# Substitutions in a nanobody directed at a Jiangella NIPSNAP protein

Target, a NIPSNAP protein from Jiangella: MITCVVTYTVDPRKIADFERFAQRWMSLVNEHGGTHHGYFLPSEGASDQALALFSFPSLAAYEEYRALFGVHPDFVAADAIRDESGCVLRYERTFMRPLLP

Starting nanobody, numbered sequentially along the chain: QVQLQESGGGLVQAGGSLRLSCAASGSIRDFKRTGWYRQAPGKEREFVAAIYSGDITAYADSVKGRFTISRDNAKNTVYLQMNSLKPEDTAVYYCAVSPSGSWEYGYWGQGTQVTVSS

Predicted starting complex, target first:
């Protein structure tokens, strides 16, 4: 089991667009071999930082999910929200070993 | 390494048309996304259009119905057909591509000037 940690820098003026993007993406992960643990949005402190956490059984399962990017219509629709709005300015991904209860 | 070259910009009267081209060269040939962006003086760069695998497209609201993005895979080239041009379309137009794996625009062209006179 591996967990992908995605740190986003978002445009604070476009949080509503980021929320629409995030809601679509949670479904995509859950439907395509992963488990999404949620998005965490700006509240107190930095106004432009968001976090997402999701897990796959292996890096091989993650790569199968990644193969759908830019190809599967539902993935493209979610990407179009991000592209058309410009809500995500930057992001970084880190793969971590989960330690869960 | 990928190099992008935009062409087809120029001066055109309002109501006219231009076709921009973005030719890709280098070692990466399978782009998951190619996009067009534009920047007018003193303004932030804004999204214009994108084309994805399977020729699925997205457009900014300001250009829908007037601009069409398309691809010629044999030439490794993406086009932006711009019709019914308005003075507000005046900008430097940039193409950008996302290579596999990251969905960031990893490579940007140098831009081509489009000027629409009234």

Every structure and effect on binding described here came from computation, not from experiment.

## Arg33Lys

The prediction was that Arg33Lys, in the binder's CDR1, greatly strengthened binding. The starting design could not be placed reliably on the target, whereas Lys33 formed salt bridges with Asp79 and Asp83 on a target helix. These acids, a helical turn apart, offered a natural site for a cation despite the target's nearby Arg82. Arginine is also positive, so the advantage may have lain in lysine's smaller charged group. This candidate became the current lead.

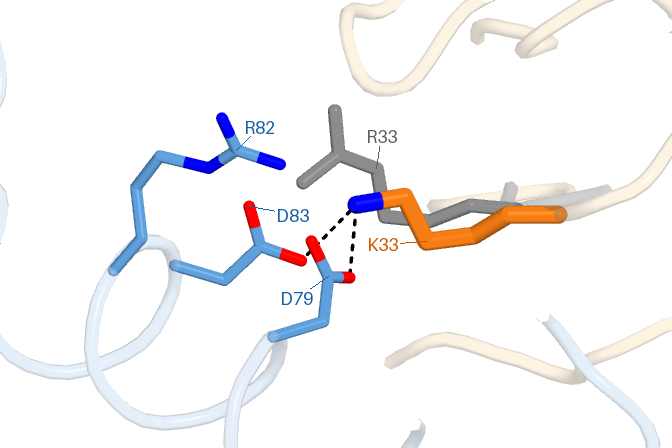
Arg33Lys beside target Asp79, Arg82 and Asp83, with the old side chain in gray, the new one in orange and target residues in blue. In every panel, a dashed line is a polar contact in that particular model; the description keeps to bonds found in a majority of the models.

## Trp103Gln

When introduced into CDR3, Trp103Gln impaired predicted binding. The tryptophan had rested against the target's Trp25 and Tyr91. Glutamine instead lay against target Arg82, hydrogen bonding to it and to the backbone of Val88. In this setting, the polar contacts apparently did not repay the lost packing, and the substitution was dropped.

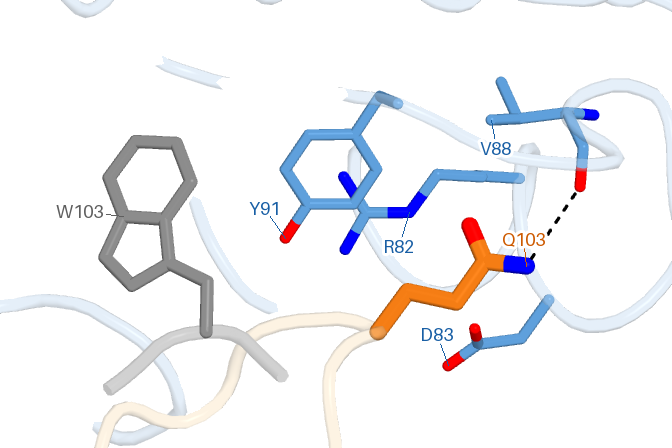
Trp103Gln with target Arg82, Asp83, Val88 and Tyr91, the old binder overlaid on the new pose.

## Ile56Leu

The complex bearing Ile56Leu, in CDR2, was predicted to be tighter than that of the current lead. Isoleucine had packed against target Val76 alone, while leucine also reached Val71, His72 and Pro73. Moving the branch farther from the backbone probably suited this largely nonpolar patch. Elsewhere, binder Glu44 gained a salt bridge with target Arg13, although binder Asp61 approached the like-charged target Glu84. Leu56 joined Lys33 in the current lead.

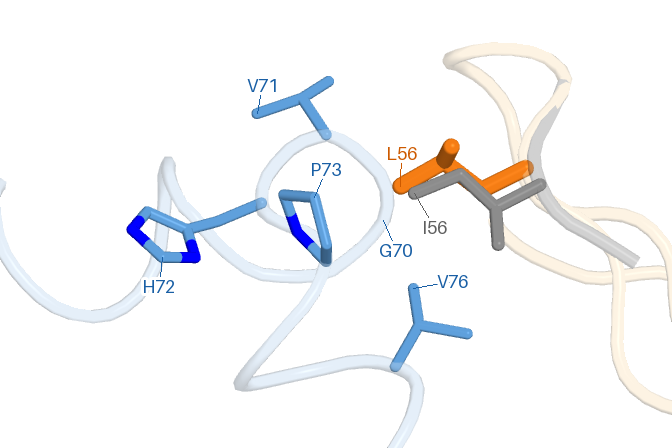
Ile56Leu with target Gly70, Val71, His72, Pro73 and Val76.

## Lys33Asp

Following Lys33Asp, the modelled complex was less stable. The CDR1 lysine had paired with target Asp79 and Asp83. With its charge reversed, the binder adopted a different pose, in which Asp33 formed salt bridges with target Arg66 and Arg93. Repulsion from the acidic pair plausibly drove this move, and the new pairings did not appear to compensate. Lys33 was retained.

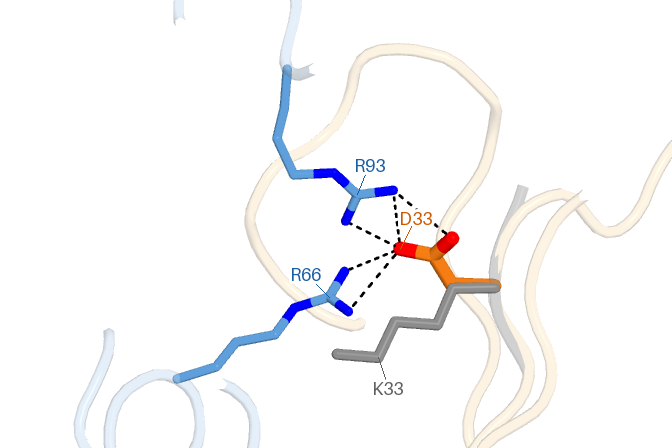
Lys33Asp with target Arg66 and Arg93, the old binder overlaid on the new pose.

## Ser98Arg and Trp103Asn

For the variant combining Ser98Arg and Trp103Asn in CDR3, predicted affinity fell relative to the current lead. Ser98 had made no consistent contact. Arginine formed a salt bridge with target Asp79 and a hydrogen bond to Tyr91, but also brought positive charge close to Arg66, Arg82 and Arg93.

In the current lead, Trp103 hydrogen bonded through its backbone to target Arg82; Asn103 instead lay against target Glu92. Binder Glu104 also lost its packing on target Tyr91. Charge repulsion was a plausible cause, but this candidate alone could not separate the substitutions. Neither was kept.

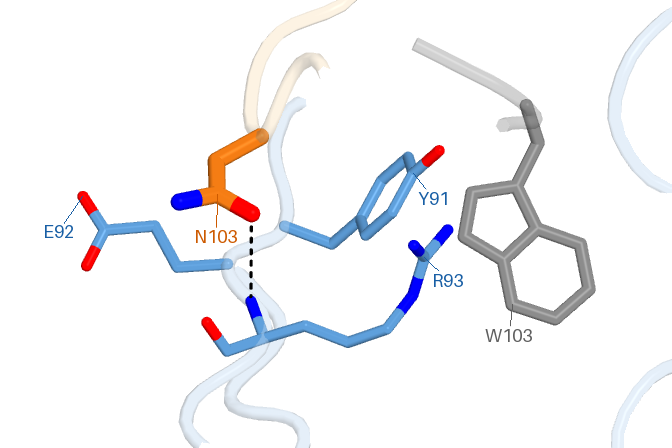
Trp103Asn with target Tyr91, Glu92 and Arg93, the old binder overlaid on the new pose.

## Lys33Pro and Thr57Ser

The variant with Lys33Pro in CDR1 and Thr57Ser in CDR2 was expected to bind far less tightly than the current lead. No reliable pose emerged. Lys33 had bridged to target Asp79 and Asp83, while Thr57 had only grazed target Val76. Proline removes the charge and constrains the backbone, making it the likelier cause, although neither substitution was tested alone. Both were discarded.

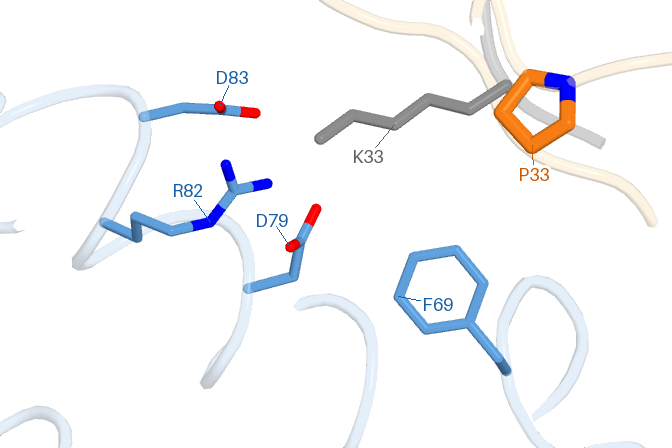
Lys33Pro with target Phe69, Asp79, Arg82 and Asp83, the variant overlaid on the earlier design's pose.

## Gly54Asp

The calculation suggested that Gly54Asp, in CDR2, weakened binding. The glycine backbone had hydrogen bonded to the backbone of Gly70 in a target loop. Aspartate lost that bond and lay against target Val71, a poor partner for a carboxylate. Glycine's lack of a side chain probably allowed the loops to meet closely, and it was retained.

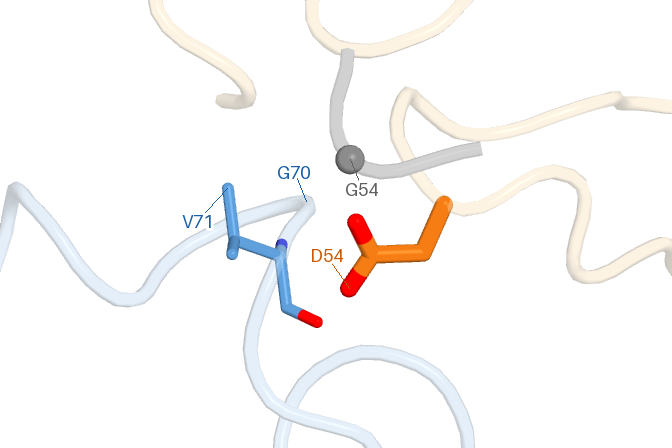
Gly54Asp with target Gly70 and Val71.

## Trp103Asn

Introduced alone, Trp103Asn had essentially no effect on predicted binding. This CDR3 position gave up its backbone hydrogen bond to target Arg82, but gained a hydrogen bond to Arg66 and packing against Phe69, apparently an even exchange. The result pointed to Ser98Arg as the main liability in the earlier pair. The current lead was unchanged.

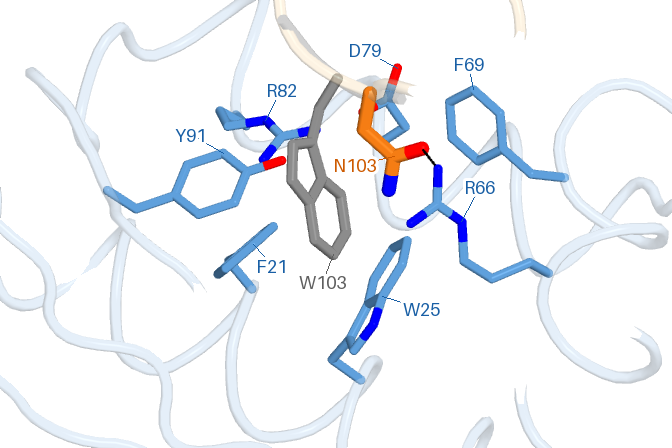
Trp103Asn among target residues including Arg66, Phe69, Arg82 and Tyr91.

## Pro99Leu

The complex bearing Pro99Leu was predicted to be about as tight as that of the current lead. Neither side chain at this CDR3 position touched the target consistently, so the added hydrophobic surface presumably found no partner. Pro99 stayed.

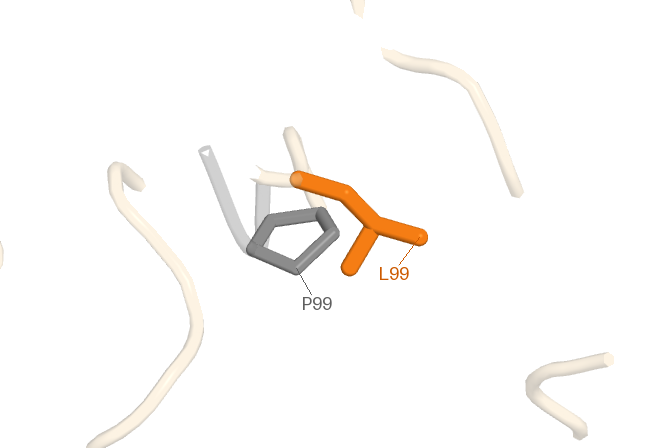
Pro99Leu, with no target residue near enough to be drawn.

## Gly101Glu

Following Gly101Glu, in CDR3, the modelled complex was about equally stable. Glycine had only brushed target Arg66, whereas glutamate engaged it through a salt bridge and a backbone hydrogen bond. Binder Lys32 also came to rest against target Phe69. These gains did not explain the level result, though the cost of desolvating a charge can offset a salt bridge. The substitution was not carried forward.

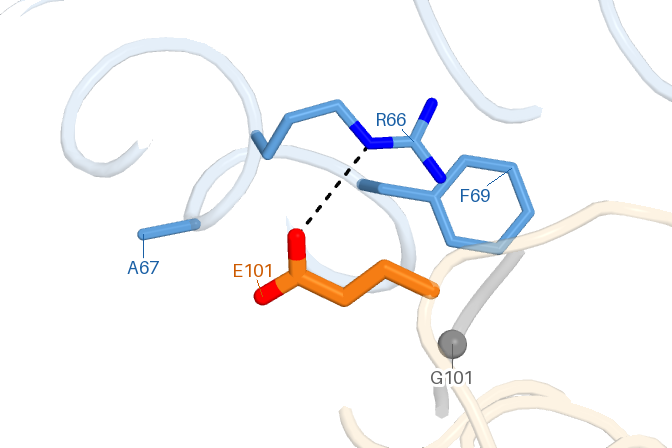
Gly101Glu with target Arg66, Ala67 and Phe69.

## Tyr52Arg

For the Tyr52Arg variant, predicted affinity fell sharply. This CDR2 tyrosine had packed against target Gly70, Val76 and Asp79 while hydrogen bonding to Asp79. With arginine, the binder could no longer be placed with confidence. Although a cation might seem suited to Asp79, the site probably depended on a flat ring with a polar tip. Tyr52 was retained.

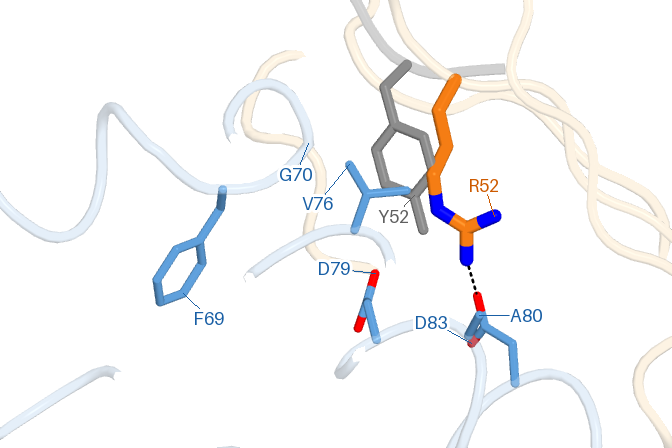
Tyr52Arg among target residues including Gly70, Val76 and Asp79.

## Lys32Tyr and Trp103Asn

The variant with Lys32Tyr in CDR1 and Trp103Asn in CDR3 was expected to bind more tightly than the current lead. Lys32 had lacked a stable contact, but tyrosine packed against target Phe69, Gly70 and Asp79. Asn103 replaced the backbone hydrogen bond to target Arg82 with one to Tyr91, packed against that ring and hydrogen bonded to Arg66. Binder Tyr105 also gained packing on target Asp83.

Because Trp103Asn alone had made little difference, the new aromatic surface at position 32 probably supplied the gain, although the substitutions may have cooperated. Both entered the current lead.

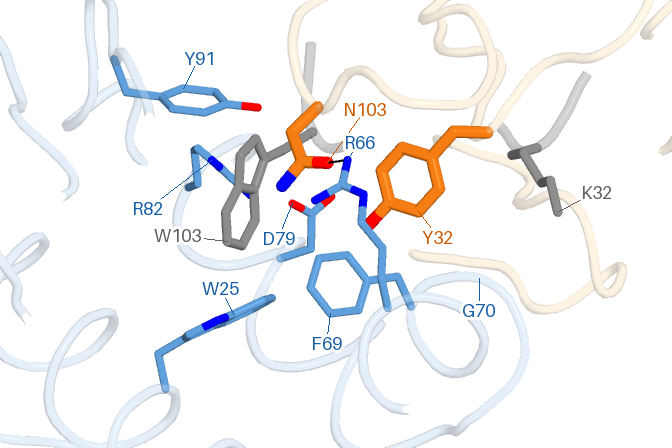
Lys32Tyr and Trp103Asn among target residues including Arg66, Phe69, Gly70, Asp79 and Tyr91.

## Asp30Ser

The prediction was that Asp30Ser left binding essentially unchanged. Neither residue at this CDR1 position made lasting contact with the target, so the lost charge presumably mattered little. The current lead kept Asp30.

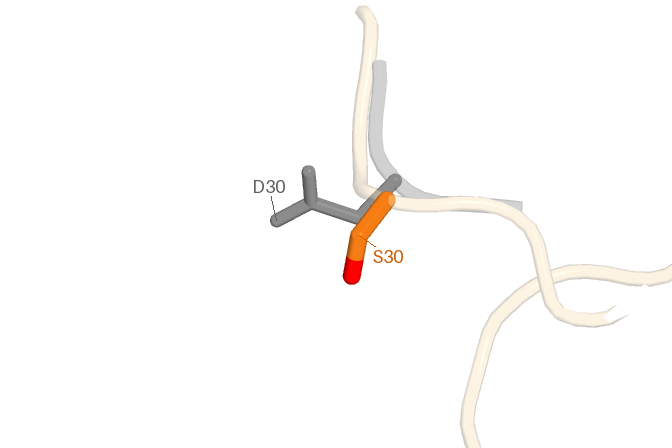
Asp30Ser, with no target residue within drawing range.

## Asn103Leu

When introduced into CDR3, Asn103Leu improved predicted binding. Leucine gave up asparagine's hydrogen bond to target Arg66 but preserved the packing and backbone hydrogen bond with Tyr91. It added both kinds of contact with target Arg82. A medium-sized nonpolar side chain probably fitted well against the tyrosine ring and the arginine's aliphatic stem, leaving the polar bonding to the backbone. This candidate became the current lead.

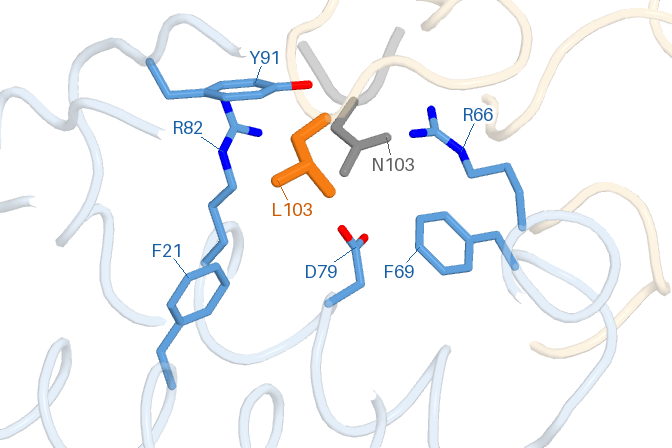
Asn103Leu among target residues including Arg66, Arg82 and Tyr91.

## Gly54Glu

The complex bearing Gly54Glu was predicted to be much looser than that of the current lead. Like aspartate at this CDR2 position, glutamate lay against target Val71 and lost the backbone hydrogen bond with Gly70. The disturbance also spread: binder Tyr32 lost its packing and a hydrogen bond with target Asp79, while binder Leu103 gained packing on Asp79 but lost its backbone bond to Arg82. An acidic side chain here seemed to unsettle the neighboring loops, and Gly54 stayed.

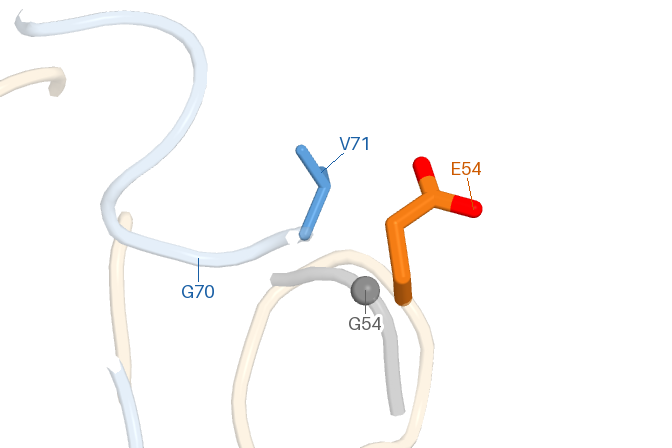
Gly54Glu with target Gly70 and Val71.

## Gly54Asp and Tyr105His

Following Gly54Asp in CDR2 and Tyr105His in CDR3, the modelled complex was far less stable. Asp54 again traded the backbone bond with target Gly70 for contact with Val71, although binder Ser53 now hydrogen bonded to the Gly70 backbone. Tyr105 had packed against and hydrogen bonded to target Asp83, which the shorter histidine scarcely reached. Binder Tyr52 also lost its packing on target Asp79, and binder Glu104 its hydrogen bond to the target's Tyr91 backbone.

Gly54Asp had been unfavorable alone in an earlier lead, so it probably contributed, but the share due to Tyr105His was unresolved. Neither was kept.

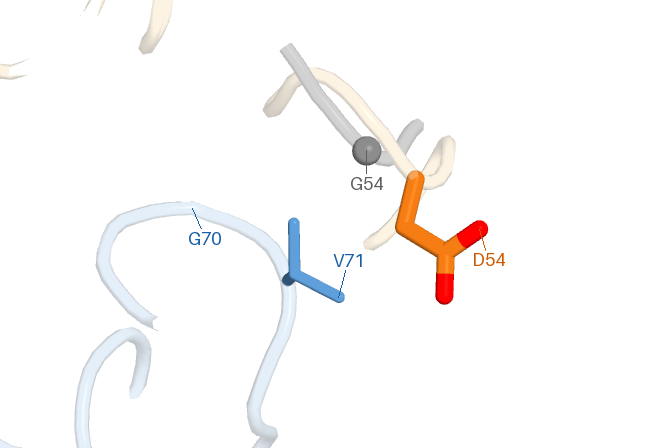
Gly54Asp with target Gly70 and Val71.

## Ser53Ile

For the Ser53Ile variant, predicted affinity stayed roughly level. This CDR2 serine had lightly touched target Gly70 and Val71. Isoleucine packed against Gly70, but binder Leu103 lost its backbone hydrogen bond to target Arg82, and the changes may have cancelled. The substitution was not adopted.

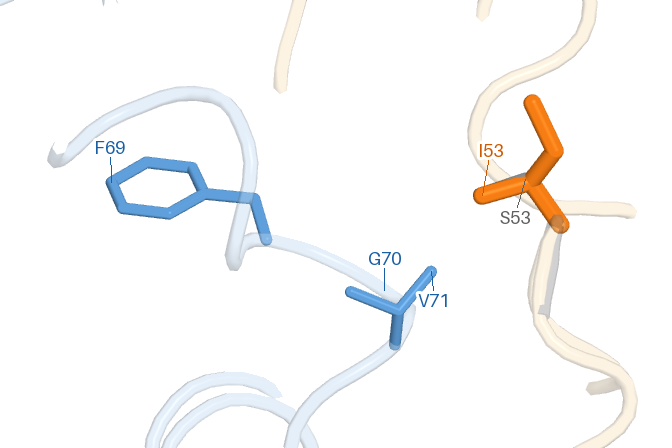
Ser53Ile with target Phe69, Gly70 and Val71.

## The resulting design

The best design overall carried Lys32Tyr, Arg33Lys, Ile56Leu and Trp103Leu, the last reached by way of asparagine. It was predicted to bind far better than the starting nanobody, with a confidently modelled interface.

Final sequence: QVQLQESGGGLVQAGGSLRLSCAASGSIRDFYKTGWYRQAPGKEREFVAAIYSGDLTAYADSVKGRFTISRDNAKNTVYLQMNSLKPEDTAVYYCAVSPSGSLEYGYWGQGTQVTVSS

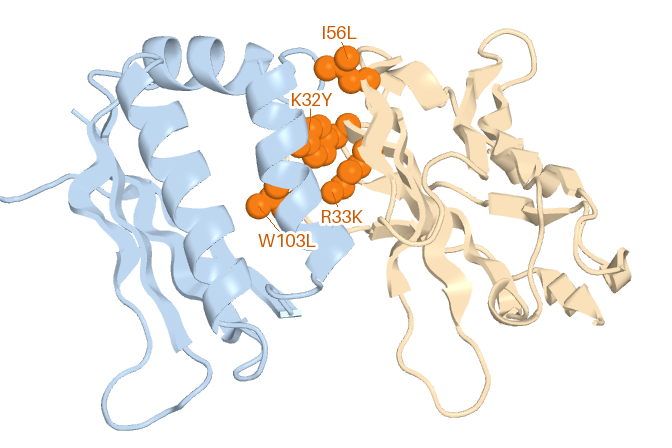
The whole final complex, with the target in pale blue, the binder in pale orange and side chains that differ from the start as orange spheres.

## What the predictions favored for this target

The interface centered on the target helix bearing Asp79 and Asp83. The predictions favored lysine at binder position 33 to pair with these acids, and tyrosines around them: Tyr32 and Tyr52 at Asp79, and Tyr105 at Asp83. Next to this site, they favored glycine at binder position 54, against the backbone of target Gly70, and leucine at 56, on target Pro73 and Val76. Leucine also suited position 103, against target Arg82 and Tyr91, with binder Glu104 adding contacts to Tyr91.

The framework took part as well, although these positions were never varied. Binder Tyr37 hydrogen bonded to target Asp83, binder Phe47 packed on target Asp83 and Glu84, and binder Glu44 paired with target Arg13.

The predictions disfavored aspartate, arginine and probably proline at binder position 33, arginine at 52, acidic side chains at 54 and glutamine at 103. Arginine at 98, near the target's own arginines, was also a probable liability. The substitutions tried at 30, 53, 99 and 101 made little predicted difference, even when one added a salt bridge.